# Binder design against a heme-degrading domain-containing protein from Bacillota

Target sequence: MTAKELMKQCEAEEKELKFREFSSETALAVGMALIEEAKNRNNKICIDIAIAGRRLFHYSSDGNAVSNDIMIERKKKTAMHTGHSSLWAHYMLEDCGMNIKEKWALEPSEYAQVGGAFPIRLENCQTAIGTITCSGFNHEQDHSIIIDVCRKLKKENVL

Starting binder: SLERRLSFARSMLEFEQQQLSDLKIELAAVKAMLANAGSSGAIAKELREQIEQVKDNMAYIKQEIEKLKKKIKALKKEIAEEENQ

A model of the two together, with the target as the first chain:
Amino acid sequence: MTAKELMKQCEAEEKELKFREFSSETALAVGMALIEEAKNRNNKICIDIAIAGRRLFHYSSDGNAVSNDIMIERKKKTAMHTGHSSLWAHYMLEDCGMNIKEKWALEPSEYAQVGGAFPIRLENCQTAIGTITCSGFNHEQDHSIIIDVCRKLKKENVL
Amino acid sequence: SLERRLSFARSMLEFEQQQLSDLKIELAAVKAMLANAGSSGAIAKELREQIEQVKDNMAYIKQEIEKLKKKIKALKKEIAEEENQ
């Protein structure tokens, strides 16, 4: 698939996975499901879930690298700035052949051009109000674990 | 275009090289903390696990760097061949 096609796939995921509401209880349910899925995949994980600047959930597996926690902040800042997943941002930059500073005037040390942050949108709101962010896998897997868990919880009527 | 693909590959190489540099600094810092914590106990176990995770991350990033270097070399060759046609 081309970068443009993968970028469009990320956009489709964002339209599919909107939330009717997003409370502290929602964040707890998503966060716990992400922990369990990481265990099922035999991998350590860092998780951050934030709404309107409030941290609702944060978790880091025992023995995880500090750099994984630092990457959380860079990924979520990219997602909030673009209003798209950080994986979408990665493919957007690939499609246009630019880095994050050239395209958006963002400092590479403060933002990340790799997947793992996903924007929280309510069904009737065009603006992302927060992020679900993961680090600990490769960046495509950091993204896909969020998609897989949100799809599962939505199918189970938890979301 | 080939030029756009080359430009992006270079930006990813810079990103991964910075990640490796940061991991080297982290490794040194965690090793120093372990030396101060002593050889046993829960905190020493935690620090040893962090060291192993940092090493695993470094190994992964080194592999990504090598893939990007090969991709850049191939793209430069393709661009040069196109210019000679």
């Amino acid at each position: 698939m081309t970068a443009k096609e993968l970028m469009k796939q990320c956009e489709a995921e964002e339209k599919e996975l909107k939330f009717r509401e997003f409370s502290s209880e929602t964040a707890l349910a998503v966060g716990m499901a992400l922990i369990e899925e990481a265990k099922n995949r035999n991998n350590k994980i860092c998780i951050d879930i934030a709404i309107a600047g409030r941290r609702l959930f944060h978790y880091s597996s025992d023995g995880n690298a500090v750099s994984n926690d630092i990457m959380i902040e860079r990924k979520k800042k990219t997602a909030m700035h673009t209003g798209h997943s950080s994986l979408w941002a990665h493919y957007m930059l690939e499609d246009c052949g630019m880095n994050i500073k050239e395209k958006w005037a963002l400092e590479p040390s403060e933002y990340a051009q790799v997947g793992g942050a996903f924007p929280i949108r309510l069904e009737n709101c065009q603006t992302a109000i927060g992020t679900i962010t993961c680090s600990g896998f490769n960046h495509e897997q950091d993204h896909s674990i969020i998609i897989d868990v949100c799809r599962k919880l939505k199918k189970e009527n938890v979301l | 275009s080939l030029e756009r693909r080359l430009s992006f590959a270079r930006s990813m190489l810079e990103f991964e090289q910075q990640q490796l540099s940061d991991l080297k600094i982290e490794l040194a810092a965690v090793k120093a903390m372990l030396a101060n914590a002593g050889s046993s106990g829960a905190i020493a176990k935690e620090l040893r696990e962090q060291i192993e995770q940092v090493k695993d991350n470094m190994a992964y990033i080194k592999q990504e760097i090598e893939k990007l270097k090969k991709k850049i070399k191939a793209l430069k060759k393709e661009i040069a061949e196109e210019e000679n046609q």

All structures and binding changes here are a computer model's predictions, not measurements.

## S7H

What happens when histidine replaces Ser7 in the binder's first helix?

Prediction: S7H is predicted to be tolerated, scoring level with the starting design. Ser7 hydrogen-bonds to the backbone of target Gly97, whereas the longer histidine lies against target Glu102 and hydrogen-bonds there. Binder Arg4 and Ser11 lose packing against target Cys96 and Asn99, respectively, so gains and losses may cancel. The starting design remains the baseline.

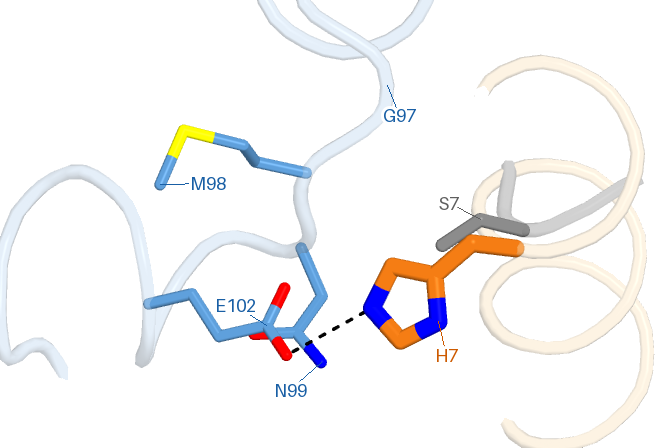
S7H beside target Gly97, Asn99 and Glu102, with the old side chain in gray, the new one in orange and target residues in blue. Dashes in these pictures mark polar contacts in a single prediction; the text follows the consensus of the predictions, so the two can differ.

## S7H+E66G+L68Y

How does that histidine fare alongside two mutations in the second helix?

Prediction: The combination is computed to be favorable and becomes the baseline, carrying all three mutations forward. His7 again engages target Glu102. Binder position 66 has no lasting target contact as glutamate or glycine, while Tyr68 grazes target His90, which Leu68 does not. Binder Tyr60 gains a hydrogen bond to the backbone of target His139, and Ser11 loses its bond to target Gln113. Since S7H alone is neutral, the additions probably matter, but neither can be credited individually.

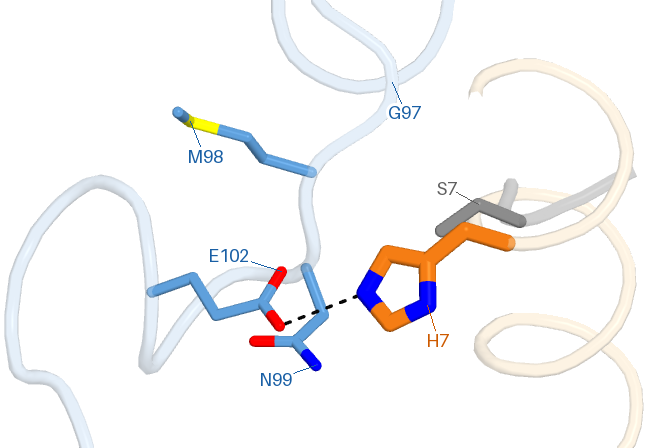
S7H with target Gly97, Met98, Asn99 and Glu102.

## F8M+Q50D+Y60F

What follows from changing interface residues on both helices together?

Prediction: This variant scores far below the baseline and is dropped. The model cannot place it reliably, so its contacts are unknown. In the baseline, binder Phe8 rests on target His90, Leu93 and Glu94, Gln50 on Gly63, and Tyr60 on Asn138. The mutations remove a ring, add a negative charge and delete a hydroxyl, and any of these could contribute.

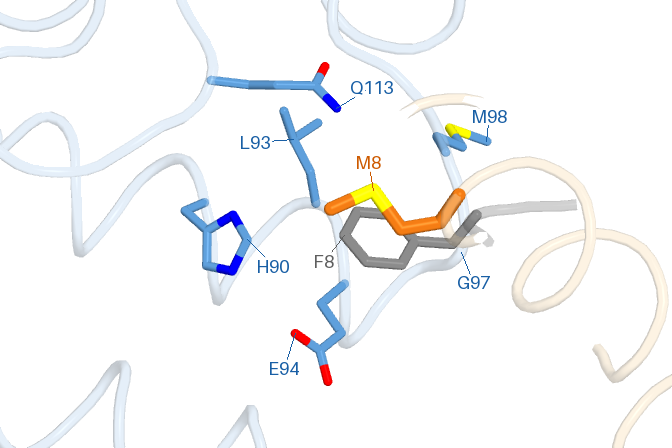
F8M near target His90, Leu93 and Glu94.

## R4K

Can lysine stand in for arginine near the binder's N-terminus?

Prediction: R4K scores about the same, and the baseline stays. Arg4 hydrogen-bonds to the backbone of target Cys96, while lysine lies against Gly97. That bond seems dispensable, as does binder Phe15's contact with target Ala112, which also disappears.

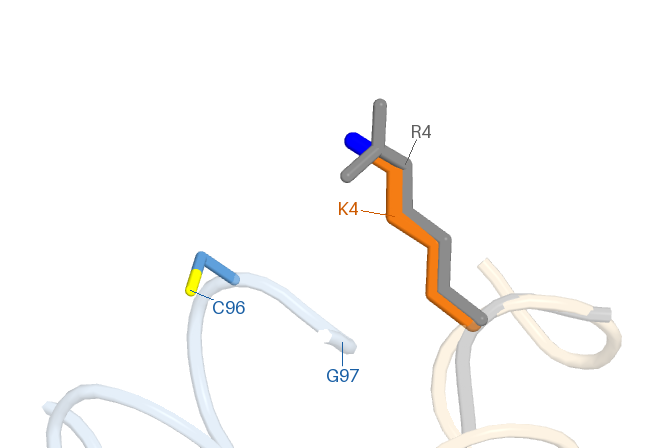
R4K beside target Cys96 and Gly97.

## E26D

What does shortening Glu26, in the first helix, do?

Prediction: E26D is predicted to impair binding severely and is rejected. Glu26 packs against target Val66 and hydrogen-bonds to the backbone of Val66 and Ser67, as well as the Ser67 side chain. Aspartate only brushes Ser67, and binder Glu49 loses its salt bridge to target Lys44. With the charge unchanged, the likely problem is reach.

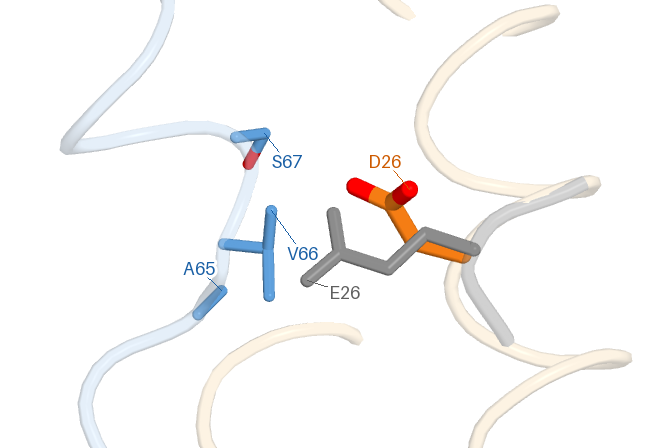
E26D next to target Ala65, Val66 and Ser67.

## A28G+K69Q+K71R

What is the effect of mutating three binder residues that lack steady target contacts?

Prediction: The set is predicted to be tolerated, with no gain, and is not kept. Gly28 in the first helix and Gln69 in the second remain unengaged. Arg71 forms a salt bridge with target Glu94, which may be worth little or be offset by glycine's tendency to loosen a helix.

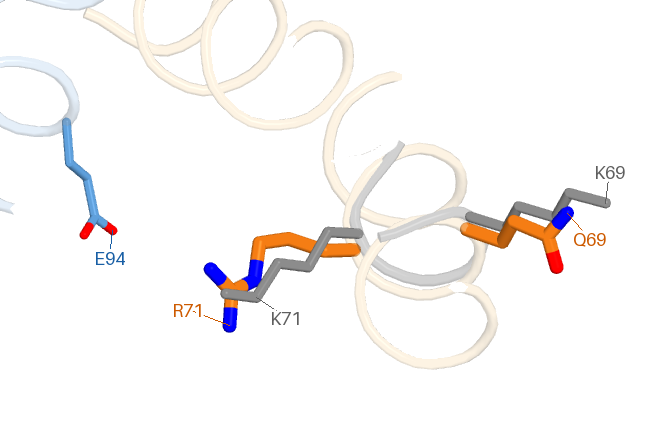
K71R and K69Q, shown with target Glu94.

## Q50K

How does a positive charge fare at position 50 of the second helix?

Prediction: Q50K is computed to be unfavorable, so glutamine stays. Gln50 sits against Gly63 in a target loop, whereas lysine only skims the stretch from Gly63 to Val66. Nearby, binder Glu49 loses its salt bridge and Gln53 leaves target Ala65. Lysine appears to unsettle the fit along this loop.

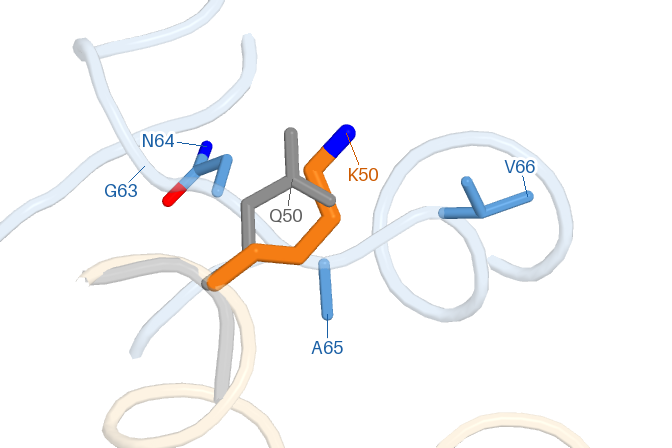
Q50K alongside target Gly63, Asn64, Ala65 and Val66.

## E26W

What if position 26 carries a large aromatic side chain?

Prediction: By the model, E26W is much less likely to bind, and it is discarded. Tryptophan still contacts target Val66 but makes none of glutamate's hydrogen bonds, and binder Tyr60 loses its bond to target His139. Val66 and Ser67 lie at the start of a helix, where free backbone NH groups typically suit a carboxylate. Packing apparently cannot replace that pairing.

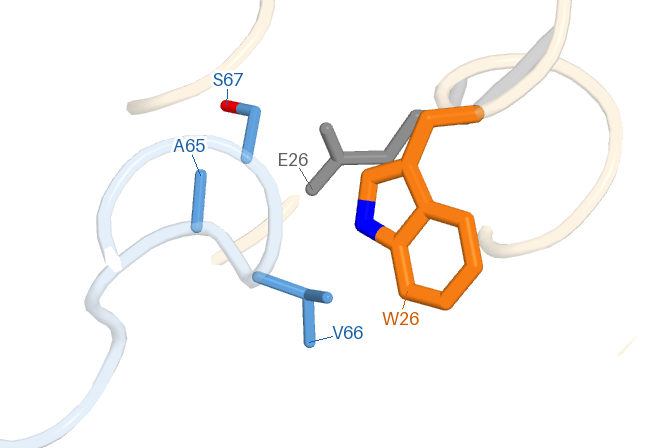
E26W near target Ala65, Val66 and Ser67.

## L23V+E26F+Y60E

How does phenylalanine at 26 perform with changes at 23 and 60?

Prediction: The variant is predicted to be highly damaging, leaving the baseline in place. Binder Val23, like leucine, hardly meets target Ser67. Phe26 keeps the packing on target Val66 without the hydrogen bonds. Glu60 merely grazes target Gly136, giving up tyrosine's contacts with Asn138 and His139. The result fits the other mutations at 26, though the blame cannot be divided.

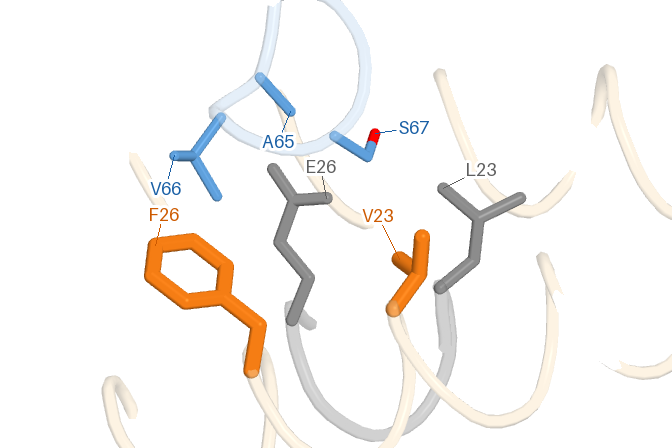
E26F and L23V with target Ala65, Val66 and Ser67.

## M12S

What happens when Met12, in the first helix, becomes small and polar?

Prediction: M12S scores below the baseline and is set aside. Methionine lies across target His90 and Gln113, while serine makes only glancing contact with Gln113. A new hydrogen bond from binder Ser11 to target Asn99 apparently does not make up for the lost packing.

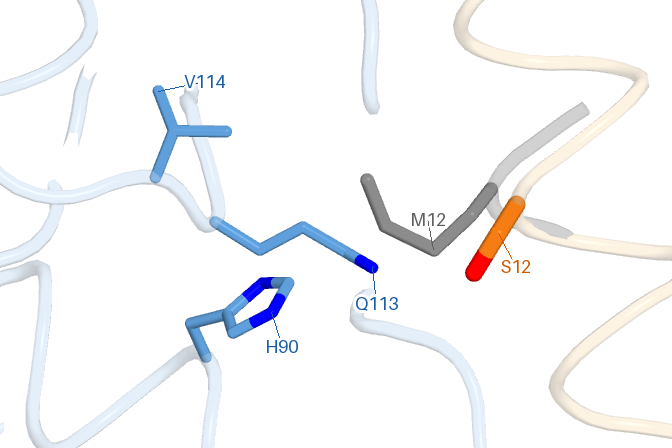
M12S beside target His90, Gln113 and Val114.

## F15Y

What does adding a hydroxyl to the binder's Phe15 do?

Prediction: F15Y is predicted to impair binding, so phenylalanine stays. Phe15 rests on Ala112 and Val114 in a target loop, and tyrosine retains only Val114. Binder Gln53 and Tyr60 also lose contacts with target Lys44 and His139, respectively. R4K gives up the Ala112 contact without penalty, so the cost may instead come from fitting a polar group against a nonpolar patch.

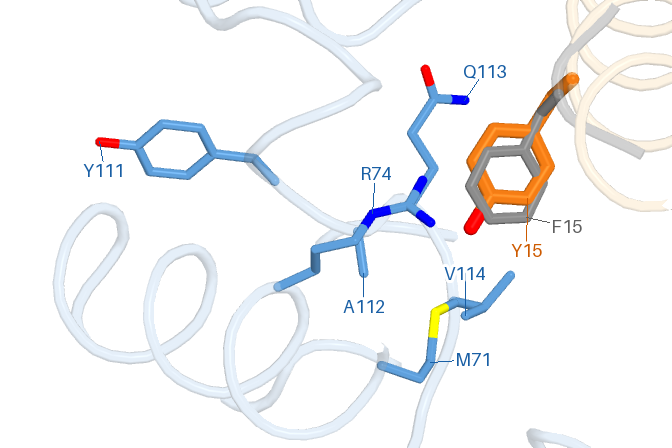
F15Y among target Met71, Arg74, Ala112 and Val114.

## F8V+M12L+E49L

How do branched aliphatic residues fare at these three positions?

Prediction: Together they are computed to be strongly unfavorable and are not adopted. Binder Val8 touches target Glu94, Gly97 and Met98 but loses phenylalanine's hold on His90 and Leu93. Leu12 keeps methionine's partners, while Leu49 trades the salt bridge with target Lys44 for packing on Gly63. The missing ring is a plausible cause, but it is not tested alone.

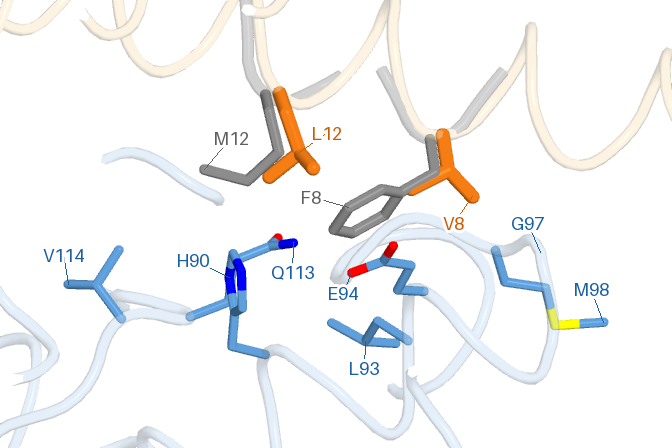
F8V and M12L with target His90, Leu93, Glu94 and Gln113.

## V54Q

What follows when glutamine replaces Val54 in the second helix?

Prediction: The model rates V54Q less likely to bind, and valine is retained. Valine only just reaches target Ala65. Glutamine packs against it, but neighboring binder Gln53 loses contact with target Asn64. The longer side chain may crowd the loop, although the contacts do not settle this.

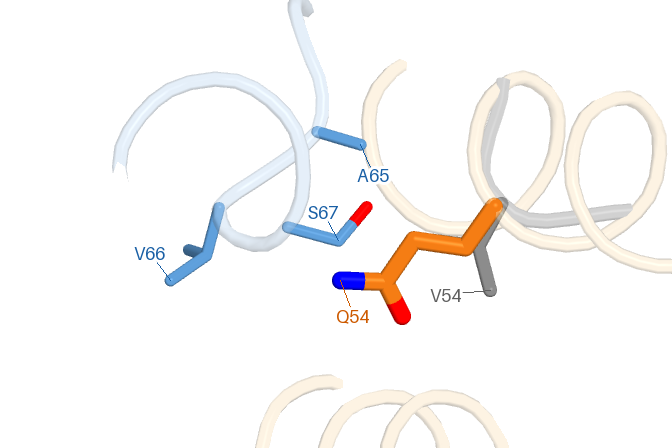
V54Q near target Ala65, Val66 and Ser67.

## E49Q

What happens when Glu49, in the second helix, loses its charge?

Prediction: E49Q is predicted to be tolerated, and the baseline is unchanged. The salt bridge to target Lys44 gives way to packing on Gly63. That bridge therefore seems optional, and its loss is unlikely by itself to explain E26D or Q50K.

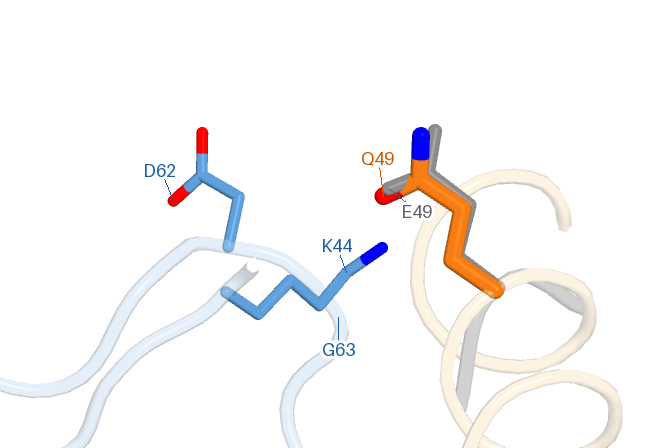
E49Q beside target Lys44, Asp62 and Gly63.

## E16W

What does tryptophan do in place of Glu16 in the first helix?

Prediction: E16W is predicted to improve binding and becomes the baseline. Glutamate has no persistent target contact, whereas tryptophan packs against target Val114 and His139. Binder Gln19 also gains contact with target Met71. The broad ring probably helps by extending the nonpolar patch beside binder Phe15.

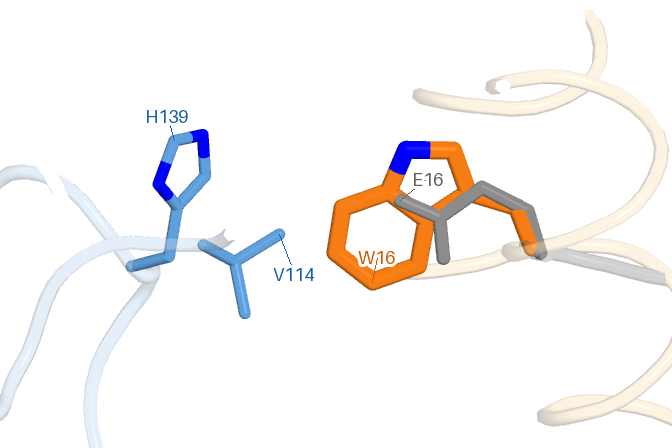
E16W with target Val114 and His139.

## The resulting design

The best design carries S7H+E16W+E66G+L68Y. It scores above the starting binder, and its interface is modelled with confidence.

Final binder: SLERRLHFARSMLEFWQQQLSDLKIELAAVKAMLANAGSSGAIAKELREQIEQVKDNMAYIKQEIGKYKKKIKALKKEIAEEENQ

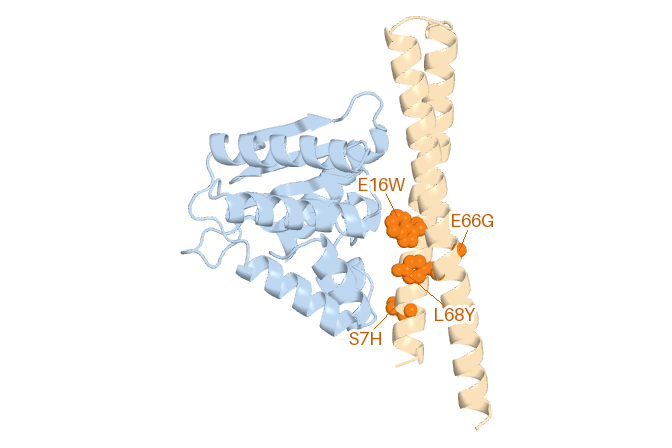
The whole final complex, with the target in pale blue, the binder in pale orange and side chains that differ from the start as orange spheres.

## What this target wants

The predictions favor glutamate at binder position 26, long enough to hydrogen-bond with target Val66 and Ser67. They also favor large nonpolar side chains along the first helix: Met12 on target His90 and Gln113, Phe15 on Ala112 and Val114, and Trp16 on Val114 and His139. Phe8, against target His90 and Leu93, and Tyr60, by Asn138 and His139, look worth keeping, though both are changed only in combinations.

Along the target's Gly63–Ala65 loop, the model prefers neutral glutamine at binder position 50 and compact valine at 54. Binder positions 4, 7 and 49 accept the alternatives tried. The changes to avoid, by these predictions, are shortening Glu26 or making it aromatic, shrinking Met12 to serine, adding a hydroxyl to Phe15, and placing lysine at 50 or glutamine at 54.